Mutational analysis of a nanobody designed against a Pseudonocardia sigma-70 region 2 protein

The target was an RNA polymerase sigma-70 region 2 domain-containing protein from an unclassified Pseudonocardia, possibly a single domain of it.

Target sequence: MTMPASTQHHLDSDSTDALLTATGLGDLDAFAAFYDRTAATVFGMLDTGTQATERVYLSVWRAAPEFRPSRRSAYATLMMAIRRELADQFLRHGQLEA

Starting nanobody (VHH, 119 residues): EVQLQESGGGLVQAGGSLRLSCAASGRNVFFAAMGWFRQAPGKEREFVAEIRMITGRTYYADSVKGRFTISRDNAKNTVYLQMNSLKPEDTAVYYCAASEDLSDTYDYWGQGTQVTVSS

A model of the two together, with the target as the first chain:
Amino acid sequence: MTMPASTQHHLDSDSTDALLTATGLGDLDAFAAFYDRTAATVFGMLDTGTQATERVYLSVWRAAPEFRPSRRSAYATLMMAIRRELADQFLRHGQLEA
Amino acid sequence: EVQLQESGGGLVQAGGSLRLSCAASGRNVFFAAMGWFRQAPGKEREFVAEIRMITGRTYYADSVKGRFTISRDNAKNTVYLQMNSLKPEDTAVYYCAASEDLSDTYDYWGQGTQVTVSS
Repeated sequence: MTMPASTQHHLDSDSTDALLTATGLGDLDAFAAFYDRTAATVFGMLDTGTQATERVYLSVWRAAPEFRPSRRSAYATLMMAIRRELADQFLRHGQLEA
Repeated sequence: EVQLQESGGGLVQAGGSLRLSCAASGRNVFFAAMGWFRQAPGKEREFVAEIRMITGRTYYADSVKGRFTISRDNAKNTVYLQMNSLKPEDTAVYYCAASEDLSDTYDYWGQGTQVTVSS
């Protein structure tokens, strides 16, 4: 039986879940903190500039009142928003190729 | 209901500075974009500056670049317009405007604050 101590001190997902929960209650400070903690990942995944990032976080803001950490994590919610943005970008490119 | 309130307008001599503020009040709403427009007597309302509230990216009319700076309070629906090196042609009523999305339309407008620059 080996139980390394490293797993008991890592709470980053719980903190992000708390920020998104507060965001869903209208807490703009919590939304700003959520952005600060996650934006580098989003910017790297989208590789399309700041407007795509803005659309992702606007959709996160709009979905936050329905966020429940028991159903999925805040990171999973963010990944869903990123996937939607990527799909929307693909549809826009398809419309331009007649 | 949501209202935008401008403040900080006034009379200043050419070369001077003013700082305008705009605060949203009412229900909790997140504005994706906030900005400033102005209207001089006998002219159409014109764009001055915009800030994207999520990223802080800014946009300016050519006539004010290098002289005006738009900024935001990180956690509030509040924006500021620092106006330096003011000229008589900057004389106008300055309006705060906001949008809940990233469209080119602004659905929320303040009452305006007068800025007068004397020569």

The site was largely helical, with a hydrophobic patch of target L28, F31, Y35, Y57, L58 and W61 beside polar Q51, E54, R55 and R62. All structures and outcomes described here were computed, and none was measured. Numbering is sequential along each chain and follows no antibody scheme.

Initially, binder F30 and A32 in CDR1 and I54 in CDR2 covered the hydrophobic patch. Binder R52 and T55 in CDR2 engaged target E54, while binder E100 and L102 in CDR3 met the polar residues. Each nanobody mutant was made from and compared with the best design so far, termed the reference.

The first mutant was T55N+E100D. Binder T55 had packed against target E54 and hydrogen-bonded to it, and binder E100 had formed a backbone hydrogen bond with target R62. The pair was predicted to strengthen binding and became the reference. The asparagine kept only the packing, the aspartate kept the backbone bond, and target L58 now met binder L102 instead of A32. These shifts did not clearly explain the gain, and neither mutation could be credited alone.

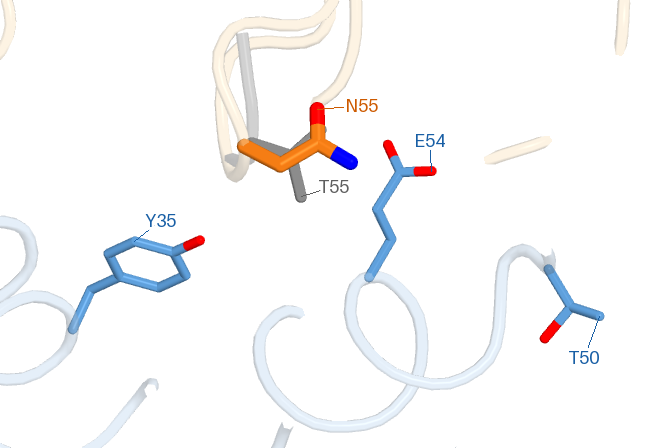
T55N is shown near target Y35, T50 and E54, with the old side chain gray, the new one orange and target residues blue. The close-ups each come from a single predicted structure, whose polar contacts are dashed; the text goes by what most predictions agree on, which may be fewer bonds.

N55G+R57L altered CDR2, where the asparagine rested on target E54 and the arginine hydrogen-bonded to the backbone of target T48. This mutant ranked lower. Glycine only grazed target Y35, and leucine found no stable partner. Binder I54 gained target F31, but framework residue A75 left target D29. Losing the contacts of both polar side chains probably outweighed the added packing.

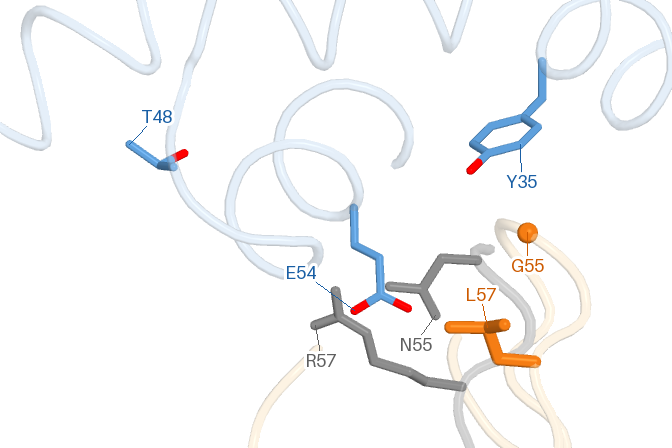
N55G+R57L is shown with target Y35, T48 and E54.

I54Y replaced the CDR2 isoleucine that lay against target Y35, E54, Y57 and L58. It was a much poorer predicted binder, and the nanobody could not be placed reliably. A long aromatic side chain probably did not fit the space occupied by compact, branched isoleucine.

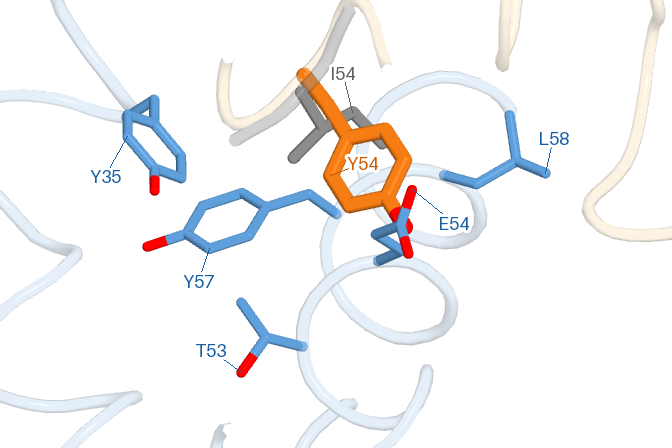
I54Y is overlaid on the reference pose among target Y35, E54, Y57 and L58.

In CDR1, V29D changed a valine that only brushed target W61. The mutant fell far behind in the prediction, with no dependable binding mode. So slight a contact did not explain the loss, although valine may have supported the loop from within, where a charge would be poorly tolerated.

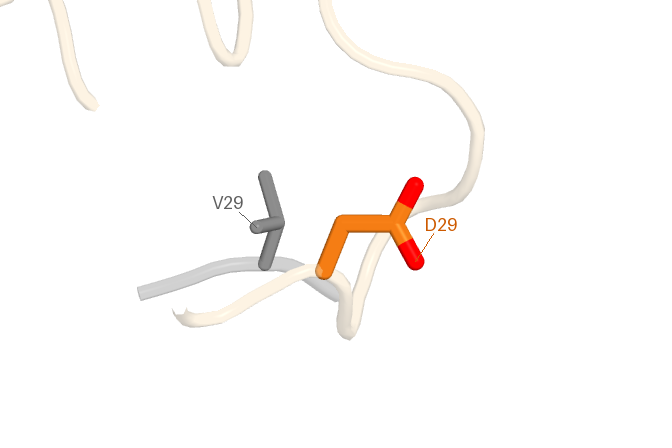
V29D is shown with no target residue near enough to be drawn.

R52F put phenylalanine in place of the CDR2 arginine that packed against target E54 and formed a salt bridge with it. It underperformed severely in silico. No convincing complex emerged, plausibly because a neutral ring could not pair with the glutamate's charge.

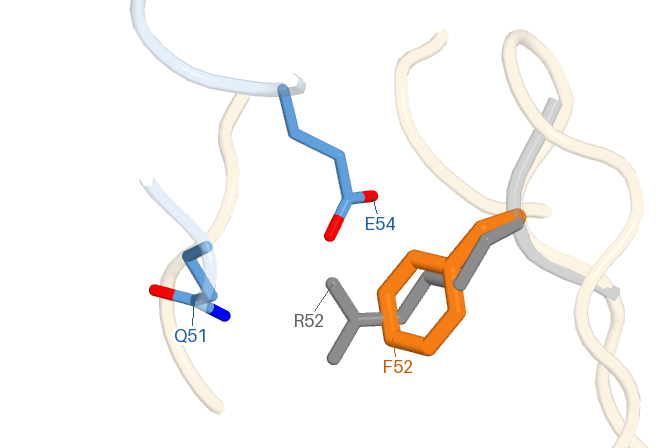
R52F is overlaid on the reference pose beside target Q51 and E54.

F30A+I54M changed two hydrophobic residues: the phenylalanine touched target L28, F31 and W61, and the isoleucine target Y35, E54, Y57 and L58. Predicted binding weakened greatly, and the pose was uncertain. Alanine removed an aromatic surface and methionine exchanged a branched shape for a flexible one, either of which could have loosened the fit to the patch.

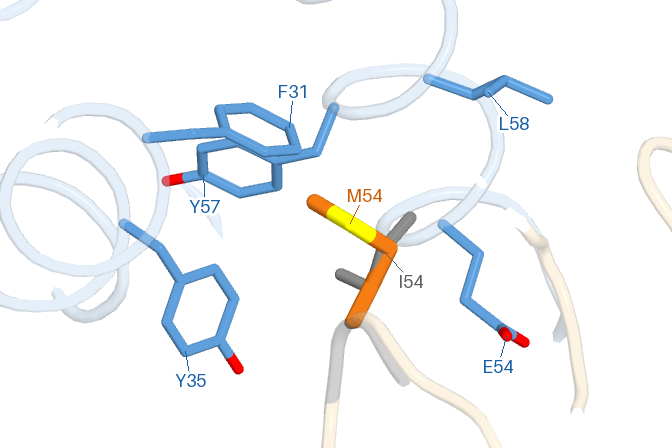
I54M is overlaid on the reference pose among target F31, Y35, E54, Y57 and L58.

In CDR3, L102P replaced a leucine lying across target E54, R55 and L58. The mutant came out behind in the prediction. Proline packed against target Q51, E54 and L58 and made a backbone hydrogen bond to Q51, but no longer reached R55. Binder R52 and N55 also lost their packing against target E54, as did binder A75 against target D29. The rigid ring may have changed how the nanobody sat, at a cost the new bond did not repay.

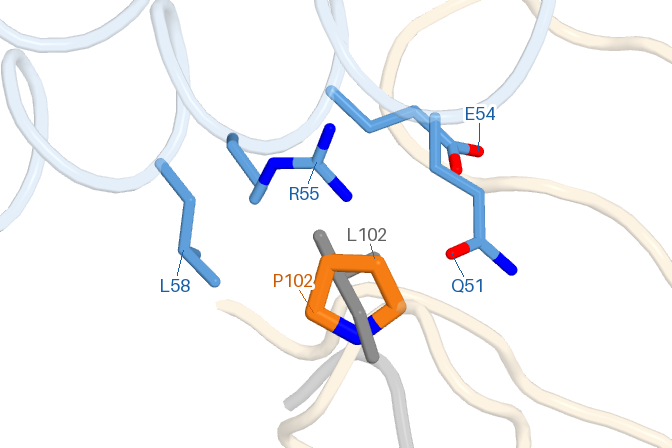
L102P is shown with target Q51, E54, R55 and L58.

D100M+D101Y exchanged adjacent CDR3 aspartates. The first made the backbone hydrogen bond to target R62, and the second lightly touched target L58 and R62. The result was a poorer predicted binder. It adopted a different pose, with methionine skimming target E54 and tyrosine against target T50. The small acidic residues may have favored the original orientation through loop shape or attraction to target R62.

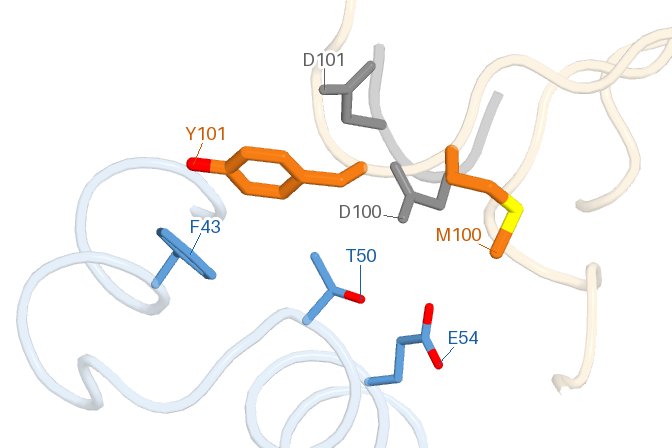
D100M+D101Y is shown near target F43, T50 and E54, with the earlier binder overlaid on the new pose.

N28S+L102F combined a change to a CDR1 asparagine in marginal contact with target L25, G26 and W61 and a change to the leucine on target E54, R55 and L58. It ranked far lower and yielded no reliable pose. Phenylalanine may have been too bulky against the target helix, though an effect of the serine could not be excluded.

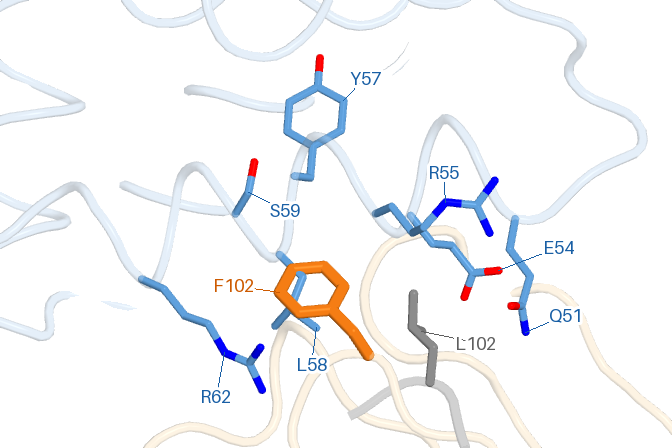
L102F is overlaid on the reference pose near target Q51, E54, R55 and L58.

R52L substituted leucine for the arginine salt-bridged to target E54. It was predicted to weaken binding sharply, and the nanobody's position was left unresolved. An aliphatic side chain served no better than an aromatic one, suggesting that hydrophobic packing could not replace the charge pair.

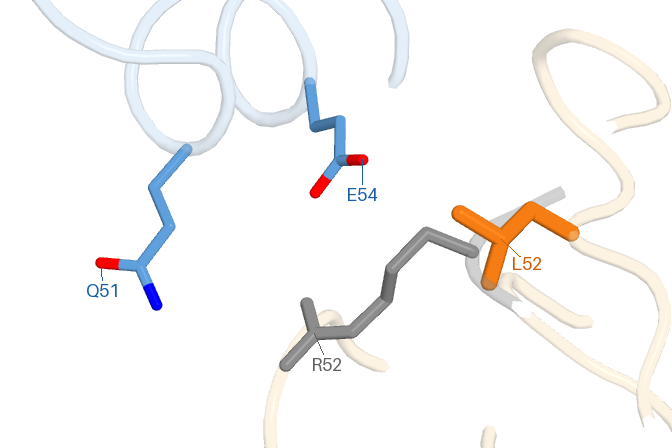
R52L is shown beside target Q51 and E54.

I54M was then made alone, at the isoleucine contacting target Y35, E54, Y57 and L58. It underperformed by a wide margin in silico. Methionine lost target L58 but kept the others, reached target F31 and made a backbone hydrogen bond to target Y35, while binder L102 gained target Q51. The added contacts gave no sign of so large a drop, which may have reflected a need for the branched shape and its contact with target L58. This mutation could by itself have accounted for the F30A+I54M result.

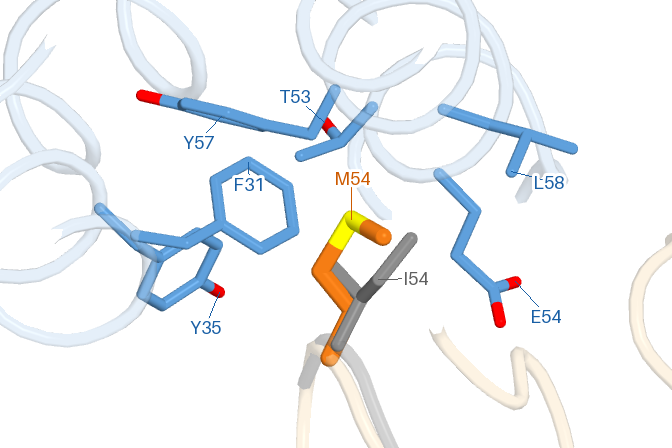
I54M is shown among target F31, Y35, E54, Y57 and L58.

I54M+L102H replaced both aliphatic residues that shared target E54 and L58. The mutant ranked far lower, with no well-defined complex. Because methionine alone had already been costly, the effect of the more polar histidine could not be separated.

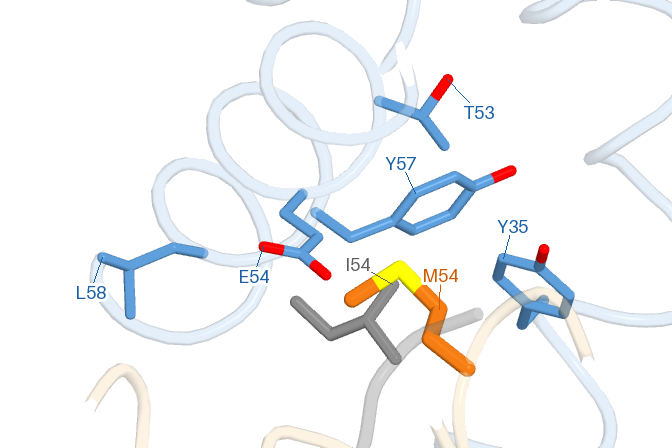
The I54M mutation of this pair is shown with target Y35, E54, Y57 and L58.

R52Y placed tyrosine at the arginine paired with target E54. This was a far poorer predicted binder, for which no trustworthy pose was found. A hydroxyl can hydrogen-bond to glutamate, but here it apparently could not stand in for a positive charge on a long, flexible side chain.

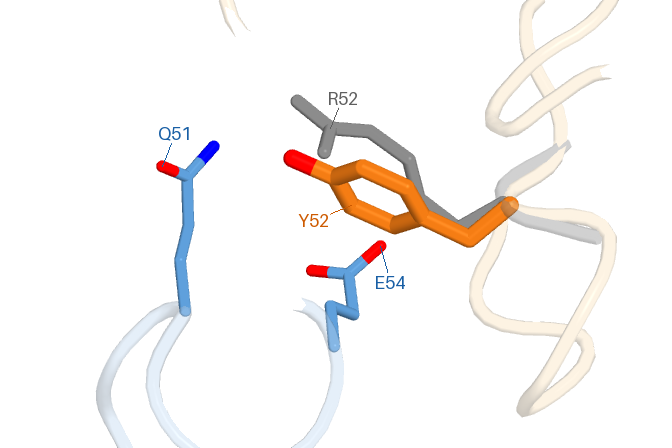
R52Y is overlaid on the reference pose beside target Q51 and E54.

D101G removed the side chain of the CDR3 aspartate at the fringe of target L58 and R62. Predicted binding weakened markedly, and the binding mode became uncertain. The direct contacts did not account for this. Glycine may have made the loop too flexible to position binder D100 and L102.

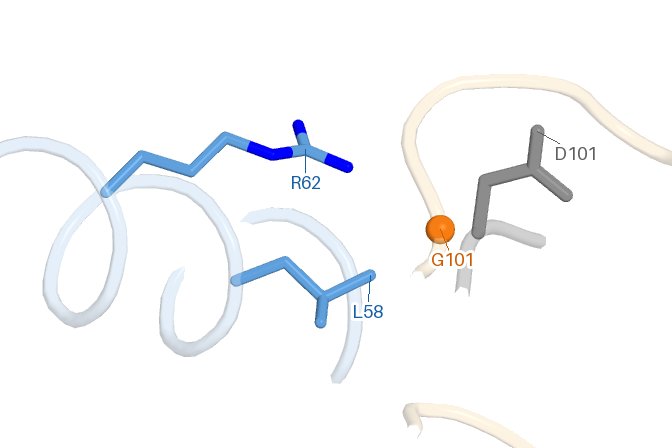
D101G is shown with target L58 and R62.

N55S+L102P altered the asparagine on target E54 and the leucine spanning target E54, R55 and L58. The pair came out far behind in the prediction and could not be placed with confidence. The loss exceeded that of L102P alone, suggesting that the shorter serine added a penalty, at least alongside proline.

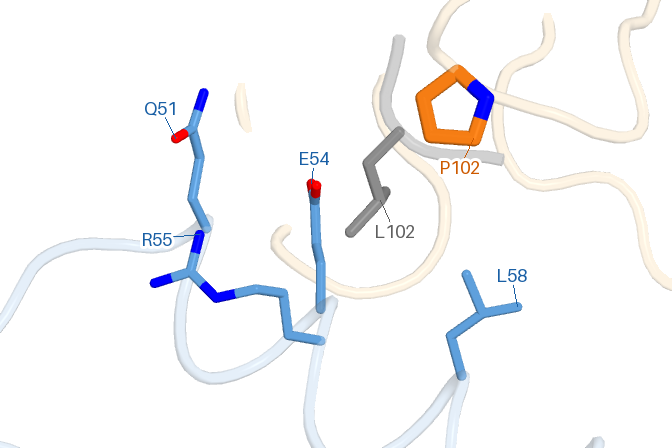
The L102P mutation of this pair is shown with target Q51, E54, R55 and L58.

N28E+N55L replaced the CDR1 asparagine that grazed target L25, G26 and W61 and the CDR2 asparagine on target E54. It underperformed in silico. Glutamate made only a faint contact with target G26. The new leucine packed against target Y35, F43 and E54, but binder L102 lost target L58. Wider packing by CDR2 may have come at the expense of CDR3, or the acid may have been unsuited to the nearby backbone carbonyls.

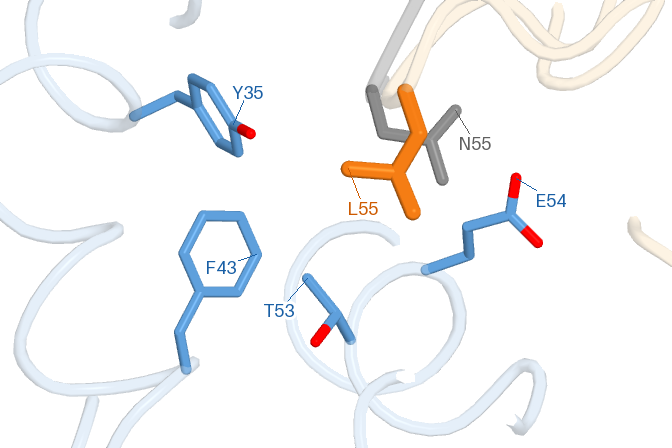
N55L is shown with target Y35, F43, T53 and E54.

F30L+N55S shortened both the phenylalanine on target L28, F31 and W61 and the asparagine on target E54. It ranked much lower. Leucine retained target F31 and W61 but lost L28, while serine packed against target E54 and hydrogen-bonded to it. Binder L102 gave up target R55 and L58 and gained Q51, and binder A75 lost target D29. Reduced coverage of the hydrophobic patch was a plausible cause, although serine had also been implicated in N55S+L102P.

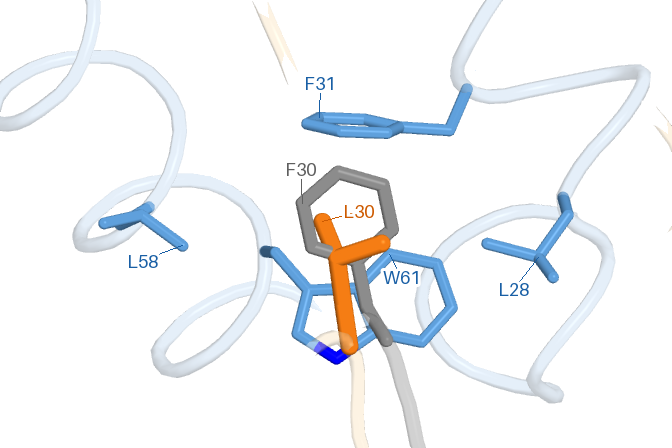
F30L is shown with target L28, F31, L58 and W61.

N28R introduced arginine at the CDR1 asparagine that scarcely reached target L25, G26 and W61. It outperformed the reference in silico and replaced it. Arginine hydrogen-bonded to the backbone of target T23, G24 and W61 and packed against target G24, L25, G26, W61 and P65. Its length and hydrogen-bond donors probably let it engage carbonyls that asparagine could not span and glutamate could not complement.

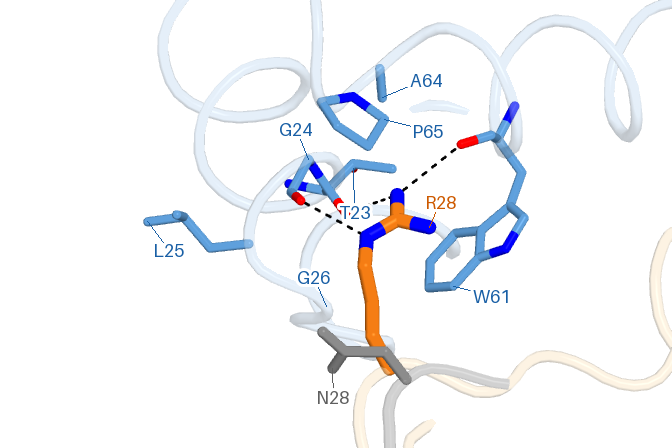
N28R is shown with target T23, G24, L25, G26, W61 and P65.

R28N+T105E reverted that arginine, with its bonds to target T23, G24 and W61, and changed a CDR3 threonine that had no persistent target contact. The mutant was predicted to weaken binding. Asparagine made only a hydrogen bond to the backbone of target G26, glutamate remained unengaged, and binder F30 lost a contact it had in the reference with target L58. The reversion was the likelier cause, as it mirrored N28R, but T105E was not tested alone.

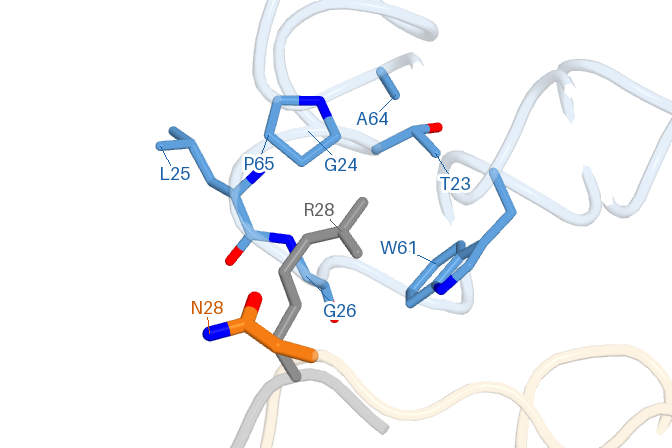
R28N is shown with target T23, G24, L25, G26, W61 and P65.

The best design overall was N28R+T55N+E100D. It ranked far higher than the starting nanobody, and its interface was predicted with moderate confidence.

Final sequence: EVQLQESGGGLVQAGGSLRLSCAASGRRVFFAAMGWFRQAPGKEREFVAEIRMINGRTYYADSVKGRFTISRDNAKNTVYLQMNSLKPEDTAVYYCAASDDLSDTYDYWGQGTQVTVSS

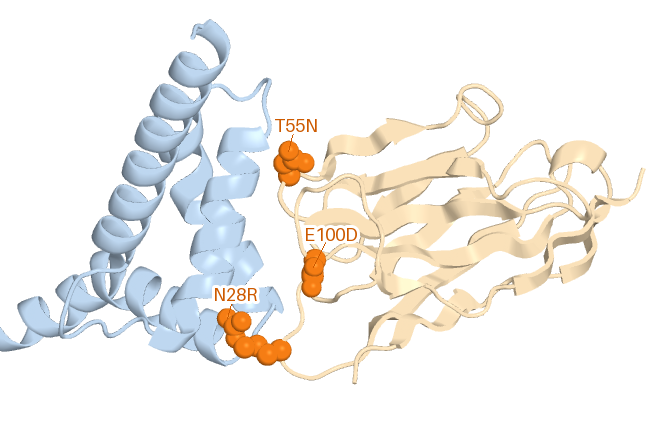
The final complex is shown with the target pale blue, the binder pale orange and the side chains that differ from the start as orange spheres.

The predictions favored a binder that covered the hydrophobic patch closely and had an arginine at each of positions 28 and 52. Binder R28 reached the backbone around target G24 and W61, and binder R52 paired with target E54. The patch was best served by branched isoleucine at binder position 54 and, on evidence from double mutants only, phenylalanine at position 30. Leucine was preferred at binder position 102, across target E54, R55 and L58. Binder N55 and D100, favored as a pair, supplied small polar residues beside target E54 and R62, respectively. In the binder, the predictions disfavored aromatic or aliphatic replacements for R52, longer or bulkier residues for I54, and proline for L102. They also disfavored aspartate for V29 and glycine for D101, although those residues hardly contacted the target.